The target is a DUF2203 family protein from the Terrabacteria group.

Target sequence: MDDFQDQSWCYTLAEATDILPDVREITTRLQEIWAHAGTERRKFDLAQTSDLSPVDVSLAHQALVAALWDVQPLVAWLRSRGIVLRDPSTGLVDFPSEIDGEDAFLCWRLGEDEIGYWHGTDEGFDSRKPL

Starting minibinder sequence: RRRRRRRRRRRRRRRRREDWKDFLLDLLEAHIEYEEKQEEQAKRQGGDSEAIDRILKFIRKLKKIFLALLQ

Folding the sequences together gives this model.
């Protein structure tokens, strides 16, 4: 995974902790959007393959468009700060960091009170270690 | 003559990092296809060509925004 391309962000634990309240808000909203968008996409697909009314197809389409416009600023906010979005449905993000002189990620998932884990650049959530 | 399959399996948890991007691109494509169908139907029914052109320009702009965002 090439998460350091085009960016030279490096967060200390203190820096990531300082921005965490904003990240928590962003990931909470992304999680909500993802759950809703999945449901509305299934409705849209079903409406197009059945004899549902044009109004039903139009409403499902409007929901998809709303999800696109709601997601755009949230993803942009994270990207502009070098924060790597791993999984919006669970609210998982990585902060590029450095541990013992080596490139690493501080790893946080929505629902965790603080940033308490890290992993190497070739690892992920399943291999994260406590700080 | 036959190309041998490389053992270069990607042991990838790699594709997982792209799943959410693929979902957004699929939503965008579904939106574009729907709008193109509506505009084609409006054109066959004698719709306003200037209004159709404005909608198509907006769709192209939206596509550029999302491709850049998800790069």
């Amino acid at each position: 995974m090439d998460d350091f391309q085009d960016q030279s962000w490096c967060y200390t634990l203190a820096e990531a902790t300082d921005i965490l309240p904003d990240v928590r808000e962003i990931t909470t909203r992304l999680q909500e959007i993802w759950a809703h968008a999945g449901t509305e996409r299934r409705k849209f697909d079903l409406a197009q393959t059945s004899d549902l009314s044009p109004v039903d197809v139009s409403l499902a389409h409007q929901a998809l468009v709303a999800a696109l416009w709601d997601v755009q600023p949230l993803v942009a906010w994270l990207r502009s700060r070098g924060i790597v979005l791993r999984d919006p449905s669970t609210g998982l993000v990585d902060f590029p960091s450095e541990i013992d002189g080596e490139d690493a990620f501080l790893c946080w998932r929505l629902g965790e009170d603080e940033i308490g884990y890290w992993h190497g650049t070739d690892e992920g959530f399943d291999s994260r270690k406590p700080l | 003559r036959r190309r041998r399959r490389r053992r270069r399996r990607r042991r990838r948890r790699r594709r997982r990092r792209e799943d959410w991007k693929d979902f957004l691109l699929d939503l965008l494509e579904a939106h574009i296809e729907y709008e193109e169908k509506q505009e084609e139907q409006a054109k066959r029914q004698g719709g306003d060509s200037e209004a159709i052109d404005r909608i198509l320009k907006f769709i192209r702009k939206l596509k550029k925004i999302f491709l850049a965002l998800l790069q």

All structures and binding effects described here came from computation rather than measurement.

## Variant 1: Trp20Val

Trp20, in the binder's first helix, lay against the target's Trp34, Val75, Leu85 and Pro88 and made a hydrogen bond to the Leu85 backbone. With valine in its place, the design was expected to be a much weaker binder. No reliable complex emerged, probably because valine can neither span that hydrophobic patch nor donate a side-chain hydrogen bond. The starting sequence remained the working design.

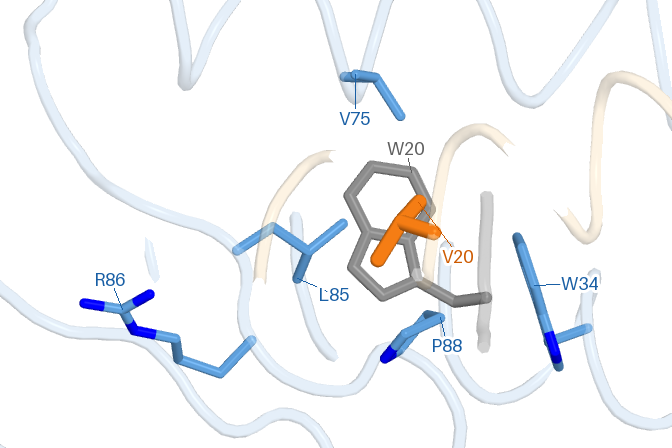
Trp20Val, with the old side chain in gray, the new one in orange, and target residues Trp34, Val75, Leu85, Arg86 and Pro88 in blue. Each close-up shows one of several predicted models, with close polar atoms joined by dashes; the text counts only contacts that most of the models share.

## Variant 2: Leu24Ile

One turn along, the binder's Leu24 touched the target's Trp34, Leu68 and Val71. Changing it to isoleucine left the prediction about level. Ile24 kept Trp34 and Leu68 but lost Val71, suggesting that a similarly sized hydrophobic residue could do most of the job. The working design kept leucine.

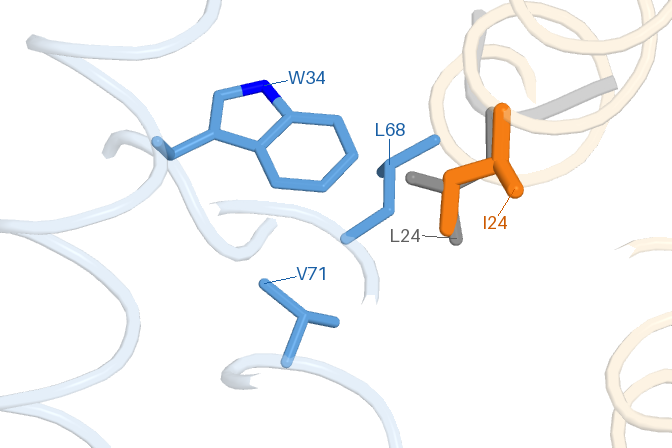
Leu24Ile beside the target's Trp34, Leu68 and Val71.

## Variant 3: Leu69Phe

Near the end of the binder's second helix, Leu69 rested on the target's Gln72, Val75 and Ala76, while its backbone hydrogen-bonded to Arg79. The phenylalanine variant came out far behind in the prediction and could not be placed on the target with confidence. The larger, rigid ring may not have fitted where leucine did.

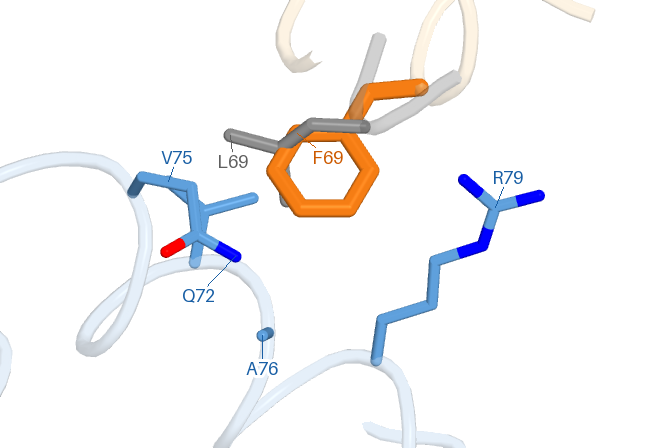
Leu69Phe with target residues Gln72, Val75, Ala76 and Arg79.

## Variant 4: Phe23Leu

Leucine replaced Phe23, a first-helix residue that contacted the target's Trp34 and Ala37. Predicted binding was essentially unchanged. The binder shifted, Leu23 only grazed the target's Trp34 and Arg41, and the binder's Leu69 gained packing against the target's Arg79. Either the ring was dispensable or the new contact made up for it. The substitution was not kept.

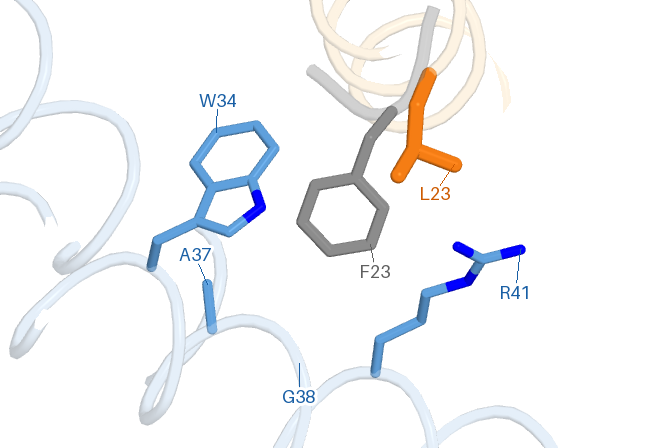
Phe23Leu near the target's Trp34, Ala37, Gly38 and Arg41.

## Variant 5: Phe66Tyr

This substitution added a hydroxyl to Phe66, which reached from the second helix to the target's Leu68 and Gln72. The result was expected to be a far weaker binder.

Tyr66 found no lasting contact in the shifted complex. The binder's Ala68 also lost its backbone hydrogen bond to the target's Arg79, and binder Leu69 parted from target Gln72. A likely explanation is that the hydroxyl lacked room or a polar partner in a site suited to a plain ring.

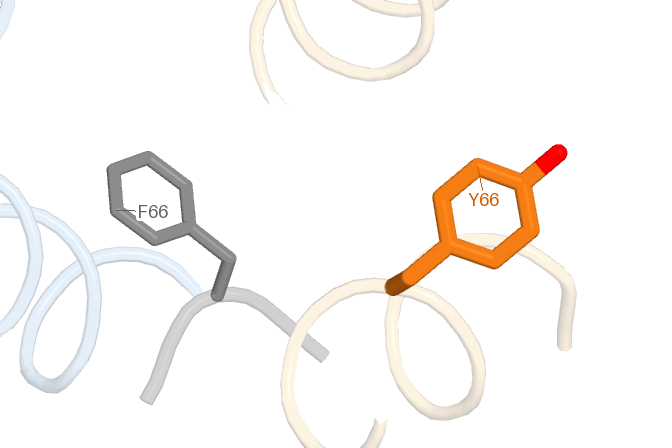
Phe66Tyr, with the old binder laid onto the new pose and no target residue near enough to draw.

## Variant 6: Leu70Met

Leu70, at the end of the second helix, only brushed the target's Arg79. Methionine there came out behind in the prediction. Met70 touched Arg79 just as lightly, but the binder moved: its Gln71 gained a backbone hydrogen bond to that arginine, and its Leu69 lost the target's Gln72. The contacts of position 70 itself did not explain the decline.

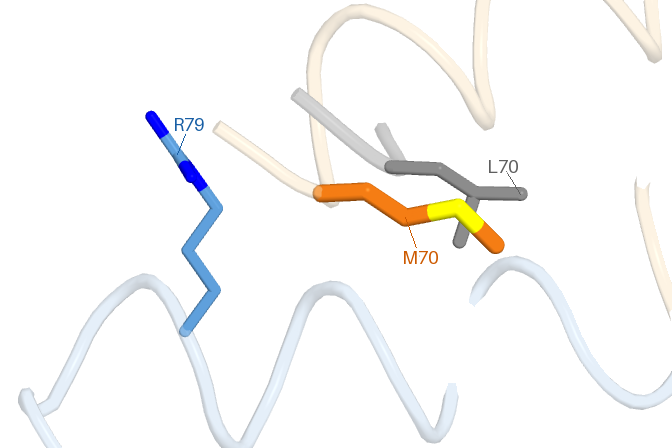
Leu70Met next to the target's Arg79.

## Variant 7: Trp20Phe

Phenylalanine took the place of the binder's Trp20 among the target's Trp34, Val75, Leu85 and Pro88. This variant fell far behind in the prediction, with no dependable binding arrangement. An aromatic ring alone was apparently insufficient, perhaps because phenylalanine is smaller and lacks the indole NH that can bond to the target's backbone.

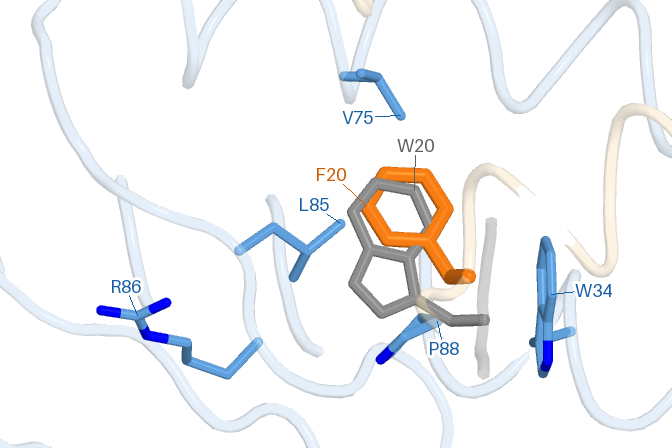
Trp20Phe amid the target's Trp34, Val75, Leu85, Arg86 and Pro88.

## Variant 8: Leu27Arg+His31Asn+Leu70Thr+Gln71Met

In the first helix, Leu27 lay against the target's Arg41 and Leu68, while His31 hydrogen-bonded to the target's His61 and touched Val65 and Leu68. The binder's last two residues, Leu70 and Gln71, skimmed the target's Arg79. Changing all four gave a design expected to be a much weaker binder.

Its position on the target was uncertain. Arg27 would have traded hydrophobic packing for a positive charge near the target's Arg41, a plausible penalty, although the individual effects could not be separated.

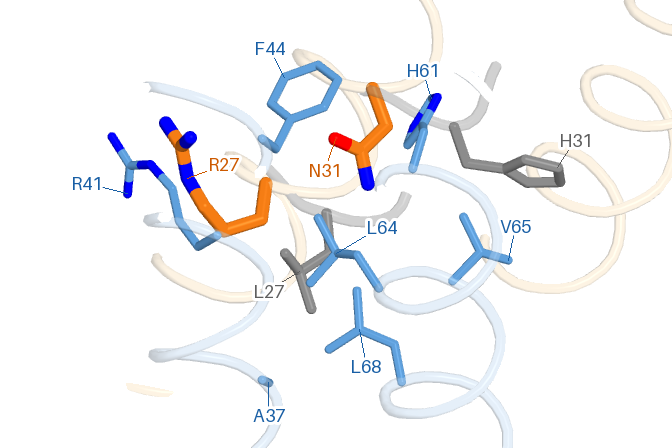
Leu27Arg+His31Asn with target residues including Arg41, His61, Val65 and Leu68.

## Variant 9: His31Ile+Glu35Phe+Phe58Asp+Ile65Lys

The binder's His31 and Glu35 both met the target's His61, with His31 hydrogen-bonding to it and also touching the target's Val65 and Leu68. In the second helix, Phe58 leaned on the target's Trp69 and Ile65 on its Gln72. The four substitutions together came out far ahead in the prediction, and this became the working design.

Ile31 gave up the hydrogen bond and nestled against the target's His61, Leu64 and Val65, while Phe35 also met His61. Asp58 stayed against the target's Trp69 and added a hydrogen bond to it, and Lys65 lay along both Trp69 and Gln72.

The binder also resettled. Its Tyr34 left the target's Phe44 and gained packing against Ser58, with a hydrogen bond to that serine's backbone. Binder Ile55 reached target Gln62, while binder Phe66 and Leu69 lost target Leu68 and Gln72, respectively.

Better hydrophobic coverage around the target's His61 and an acceptor for its Trp69 indole NH may both have helped, but no single substitution could be credited.

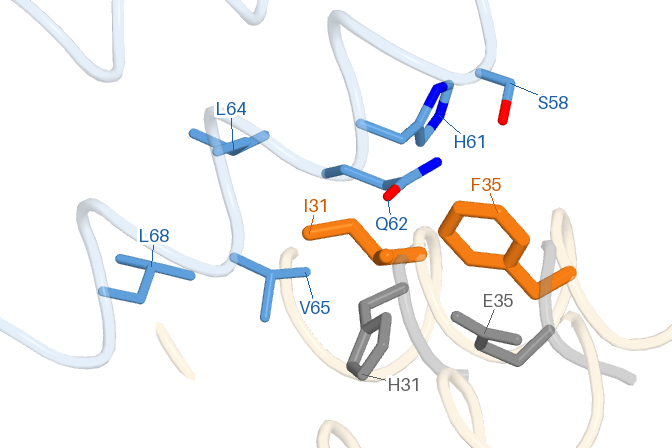
His31Ile+Glu35Phe facing the target's Ser58, His61, Gln62, Leu64, Val65 and Leu68.

## Variant 10: Glu18Lys+Ile55Thr+Leu62Glu+Leu69Pro

In the new working design, Glu18 of the first helix barely reached the target's Arg86. In the second, Ile55 touched target Gln62, Leu62 sat among target Leu68, Trp69 and Gln72, and Leu69 met target Val75, Ala76 and Arg79. The variant was expected to be a far weaker binder, and it produced no convincing complex.

Glu62 would have put a charge on a largely hydrophobic surface, and Pro69 could have distorted the binder's helix. Either might have contributed.

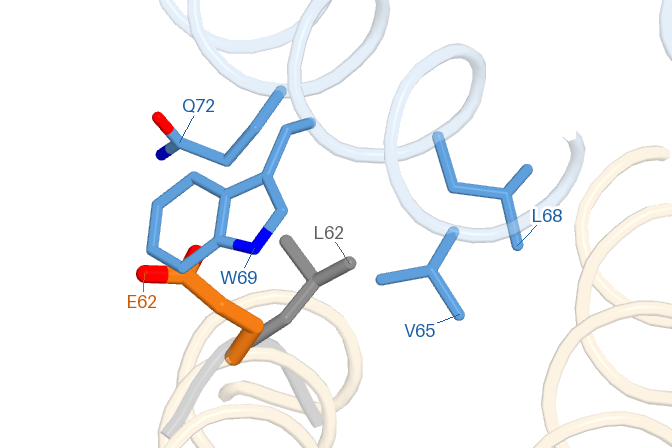
Leu62Glu, with the variant laid onto the earlier design's pose, beside the target's Val65, Leu68, Trp69 and Gln72.

## Variant 11: Trp20Val

Valine was tried in the updated working design, where Trp20 still contacted the target's Trp34, Val75, Leu85 and Pro88. It came out behind in the prediction.

This time a shifted complex formed, with Val20 touching only Pro88. The binder's Leu24 lost the target's Leu68, while binder Arg6 gained a salt bridge to target Asp103. The remodelled interface may have held the binder in place without making up for the missing indole.

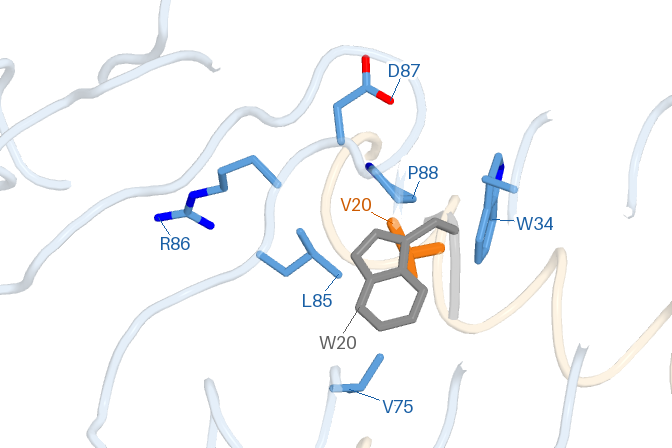
Trp20Val against the target's Trp34, Val75 and Leu85 through Pro88.

## Variant 12: Phe23Tyr

The binder's Phe23, now resting only on the target's Trp34, was changed to tyrosine. This variant was expected to be a stronger binder and was carried forward as the working design.

Tyr23 kept the same partner, with no hydrogen bond to the target evident for its hydroxyl. As the binder shifted, its Phe66 regained the target's Leu68 and its Leu69 regained Gln72, though its Ile55 drew back from Gln62. The benefit may therefore have come indirectly, through better seating of the second helix.

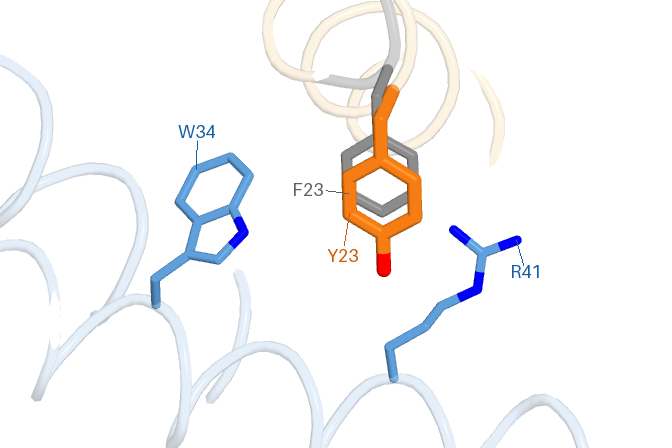
Phe23Tyr alongside the target's Trp34 and Arg41.

## Variant 13: Trp20Val

With Tyr23 in place, the binder's Trp20 covered the same target patch and hydrogen-bonded to the backbones of both Leu85 and Arg86. Substituting valine put the design far behind in the prediction.

Val20 again reached only the target's Pro88. The binder moved, its Tyr34 losing both packing and hydrogen bonding with target Ser58, and its Phe66 losing target Leu68. These distant losses suggested that Trp20 helped position the whole binder.

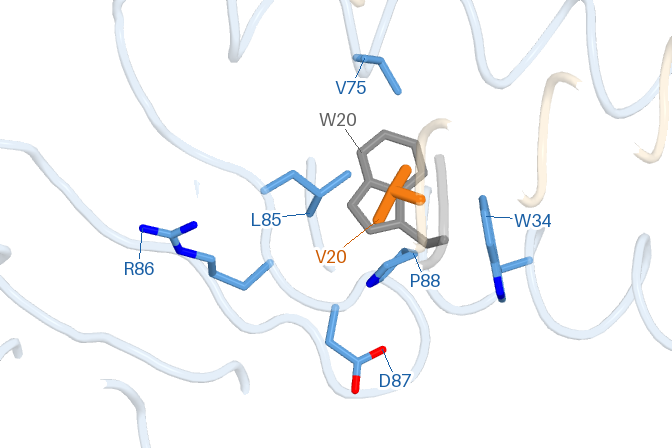
Trp20Val with the target's Trp34, Val75, Leu85, Arg86, Asp87 and Pro88.

## Variant 14: Arg13Tyr+Trp20Met+Leu28Ile+Phe66Gln

The binder's Arg13 had no consistent partner, and Trp20 occupied its usual patch. Leu28 touched the target's Leu68, which Phe66 also contacted along with target Val71 and Gln72. A much weaker binder was expected from this combination, and no trustworthy placement was found.

Losing both aromatic side chains was the likeliest cause, given the earlier single substitutions at positions 20 and 66, though the other two changes could have contributed.

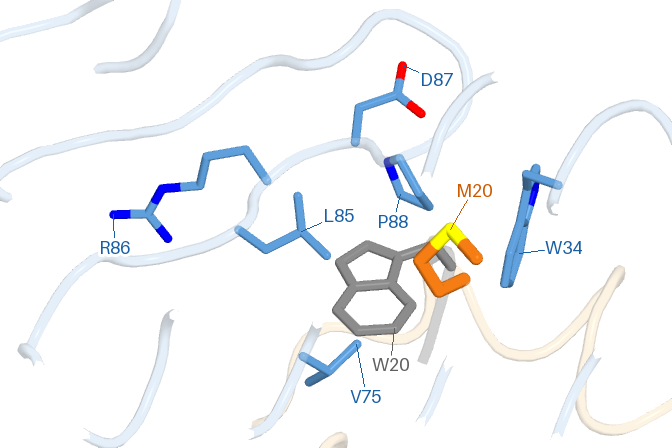
Trp20Met, with the variant laid onto the earlier design's pose, near the target's Trp34, Val75 and Leu85 through Pro88.

## Variant 15: Ile55Glu+Asp58Trp+Lys65Leu+Ala68Glu

All four positions lay in the second helix. Ile55 and Ala68 lightly touched the target's Gln62 and Arg79, respectively. Asp58 hydrogen-bonded to the target's Trp69, and Lys65 ran along that tryptophan and Gln72. The variant came out about even in the prediction and was not adopted.

Trp58 and Leu65 preserved the packing without the hydrogen bond, while Glu55 and Glu68 only grazed the target. A shift cost the binder's Leu69 its contact with target Gln72. This part of the helix seemed tolerant, although gains and losses might have cancelled.

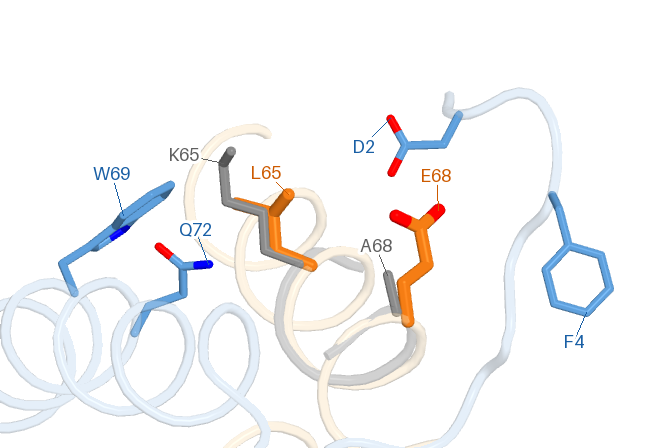
Lys65Leu+Ala68Glu with the target's Asp2, Phe4, Trp69 and Gln72.

## Variant 16: Arg17Ile+Leu62Lys+Lys65Val+Leu69Phe

Arg17, in the first helix, pressed against the target's Arg86 despite their like charges. The binder's Leu62 and Lys65 shared the target's Trp69 and Gln72, with Leu62 also touching Leu68. Binder Leu69 contacted target Gln72, Val75, Ala76 and Arg79. This set finished far behind in the prediction, without a well-defined complex.

Any relief from charge repulsion was probably outweighed by putting lysine in a hydrophobic site and by Leu69Phe, which had already fared badly alone.

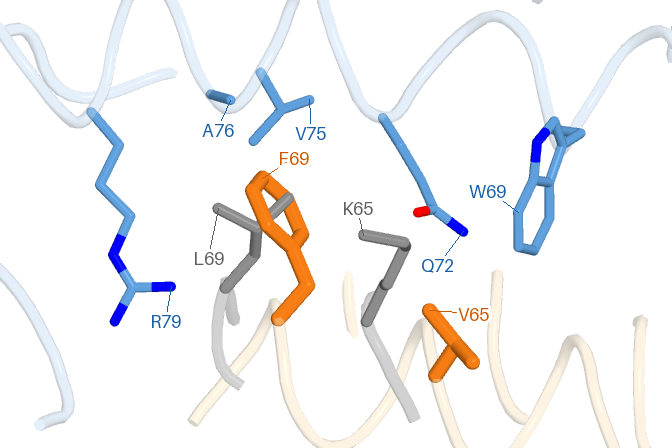
Leu69Phe+Lys65Val beside the target's Trp69, Gln72, Val75, Ala76 and Arg79.

## The final design

The best design overall was variant 12, carrying Phe23Tyr+His31Ile+Glu35Phe+Phe58Asp+Ile65Lys. It was expected to be a much stronger binder than the starting design, and its interface was predicted with confidence.

Final sequence: RRRRRRRRRRRRRRRRREDWKDYLLDLLEAIIEYFEKQEEQAKRQGGDSEAIDRILKDIRKLKKKFLALLQ

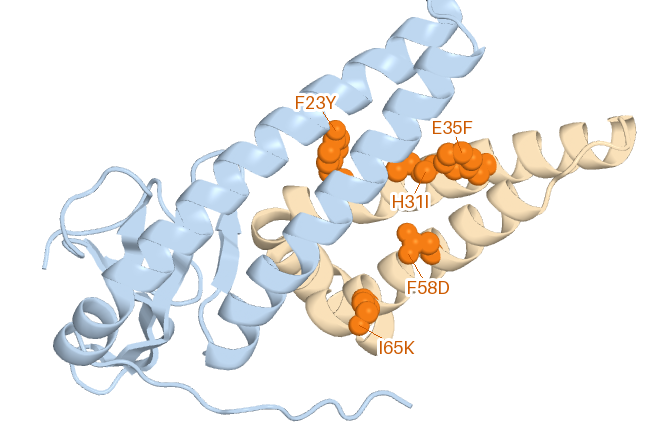
The whole final complex, with the target in pale blue, the binder in pale orange and the side chains that differ from the start as orange spheres.

## What this target wants from a binder

The predictions most clearly favored tryptophan at binder position 20, where it covered the target's Trp34, Val75, Leu85 and Pro88 and hydrogen-bonded to the backbone. Along the same helix, tyrosine did best at 23, and leucines at 24, 27 and 28 gathered around the target's Leu68, with isoleucine tolerated at 24. The binder's Ile31, Tyr34 and Phe35 covered the area around the target's His61.

On the second helix, the predictions favored keeping Phe66 and Leu69, and probably a hydrophobic Leu62, against the target helix running from Leu68 to Arg79. Binder positions 58 and 65 accepted either charged or hydrophobic residues that lay against the target's Trp69. Asp58 and Lys65 arrived with Ile31 and Phe35, so their predicted benefit belonged to the set.

The changes to avoid were smaller residues at binder position 20, a hydroxyl on the ring at 66, phenylalanine at 69 and methionine at 70. Charges at 27 or 62 and proline at 69 also looked unfavorable in the predictions, though they were tried only alongside other substitutions.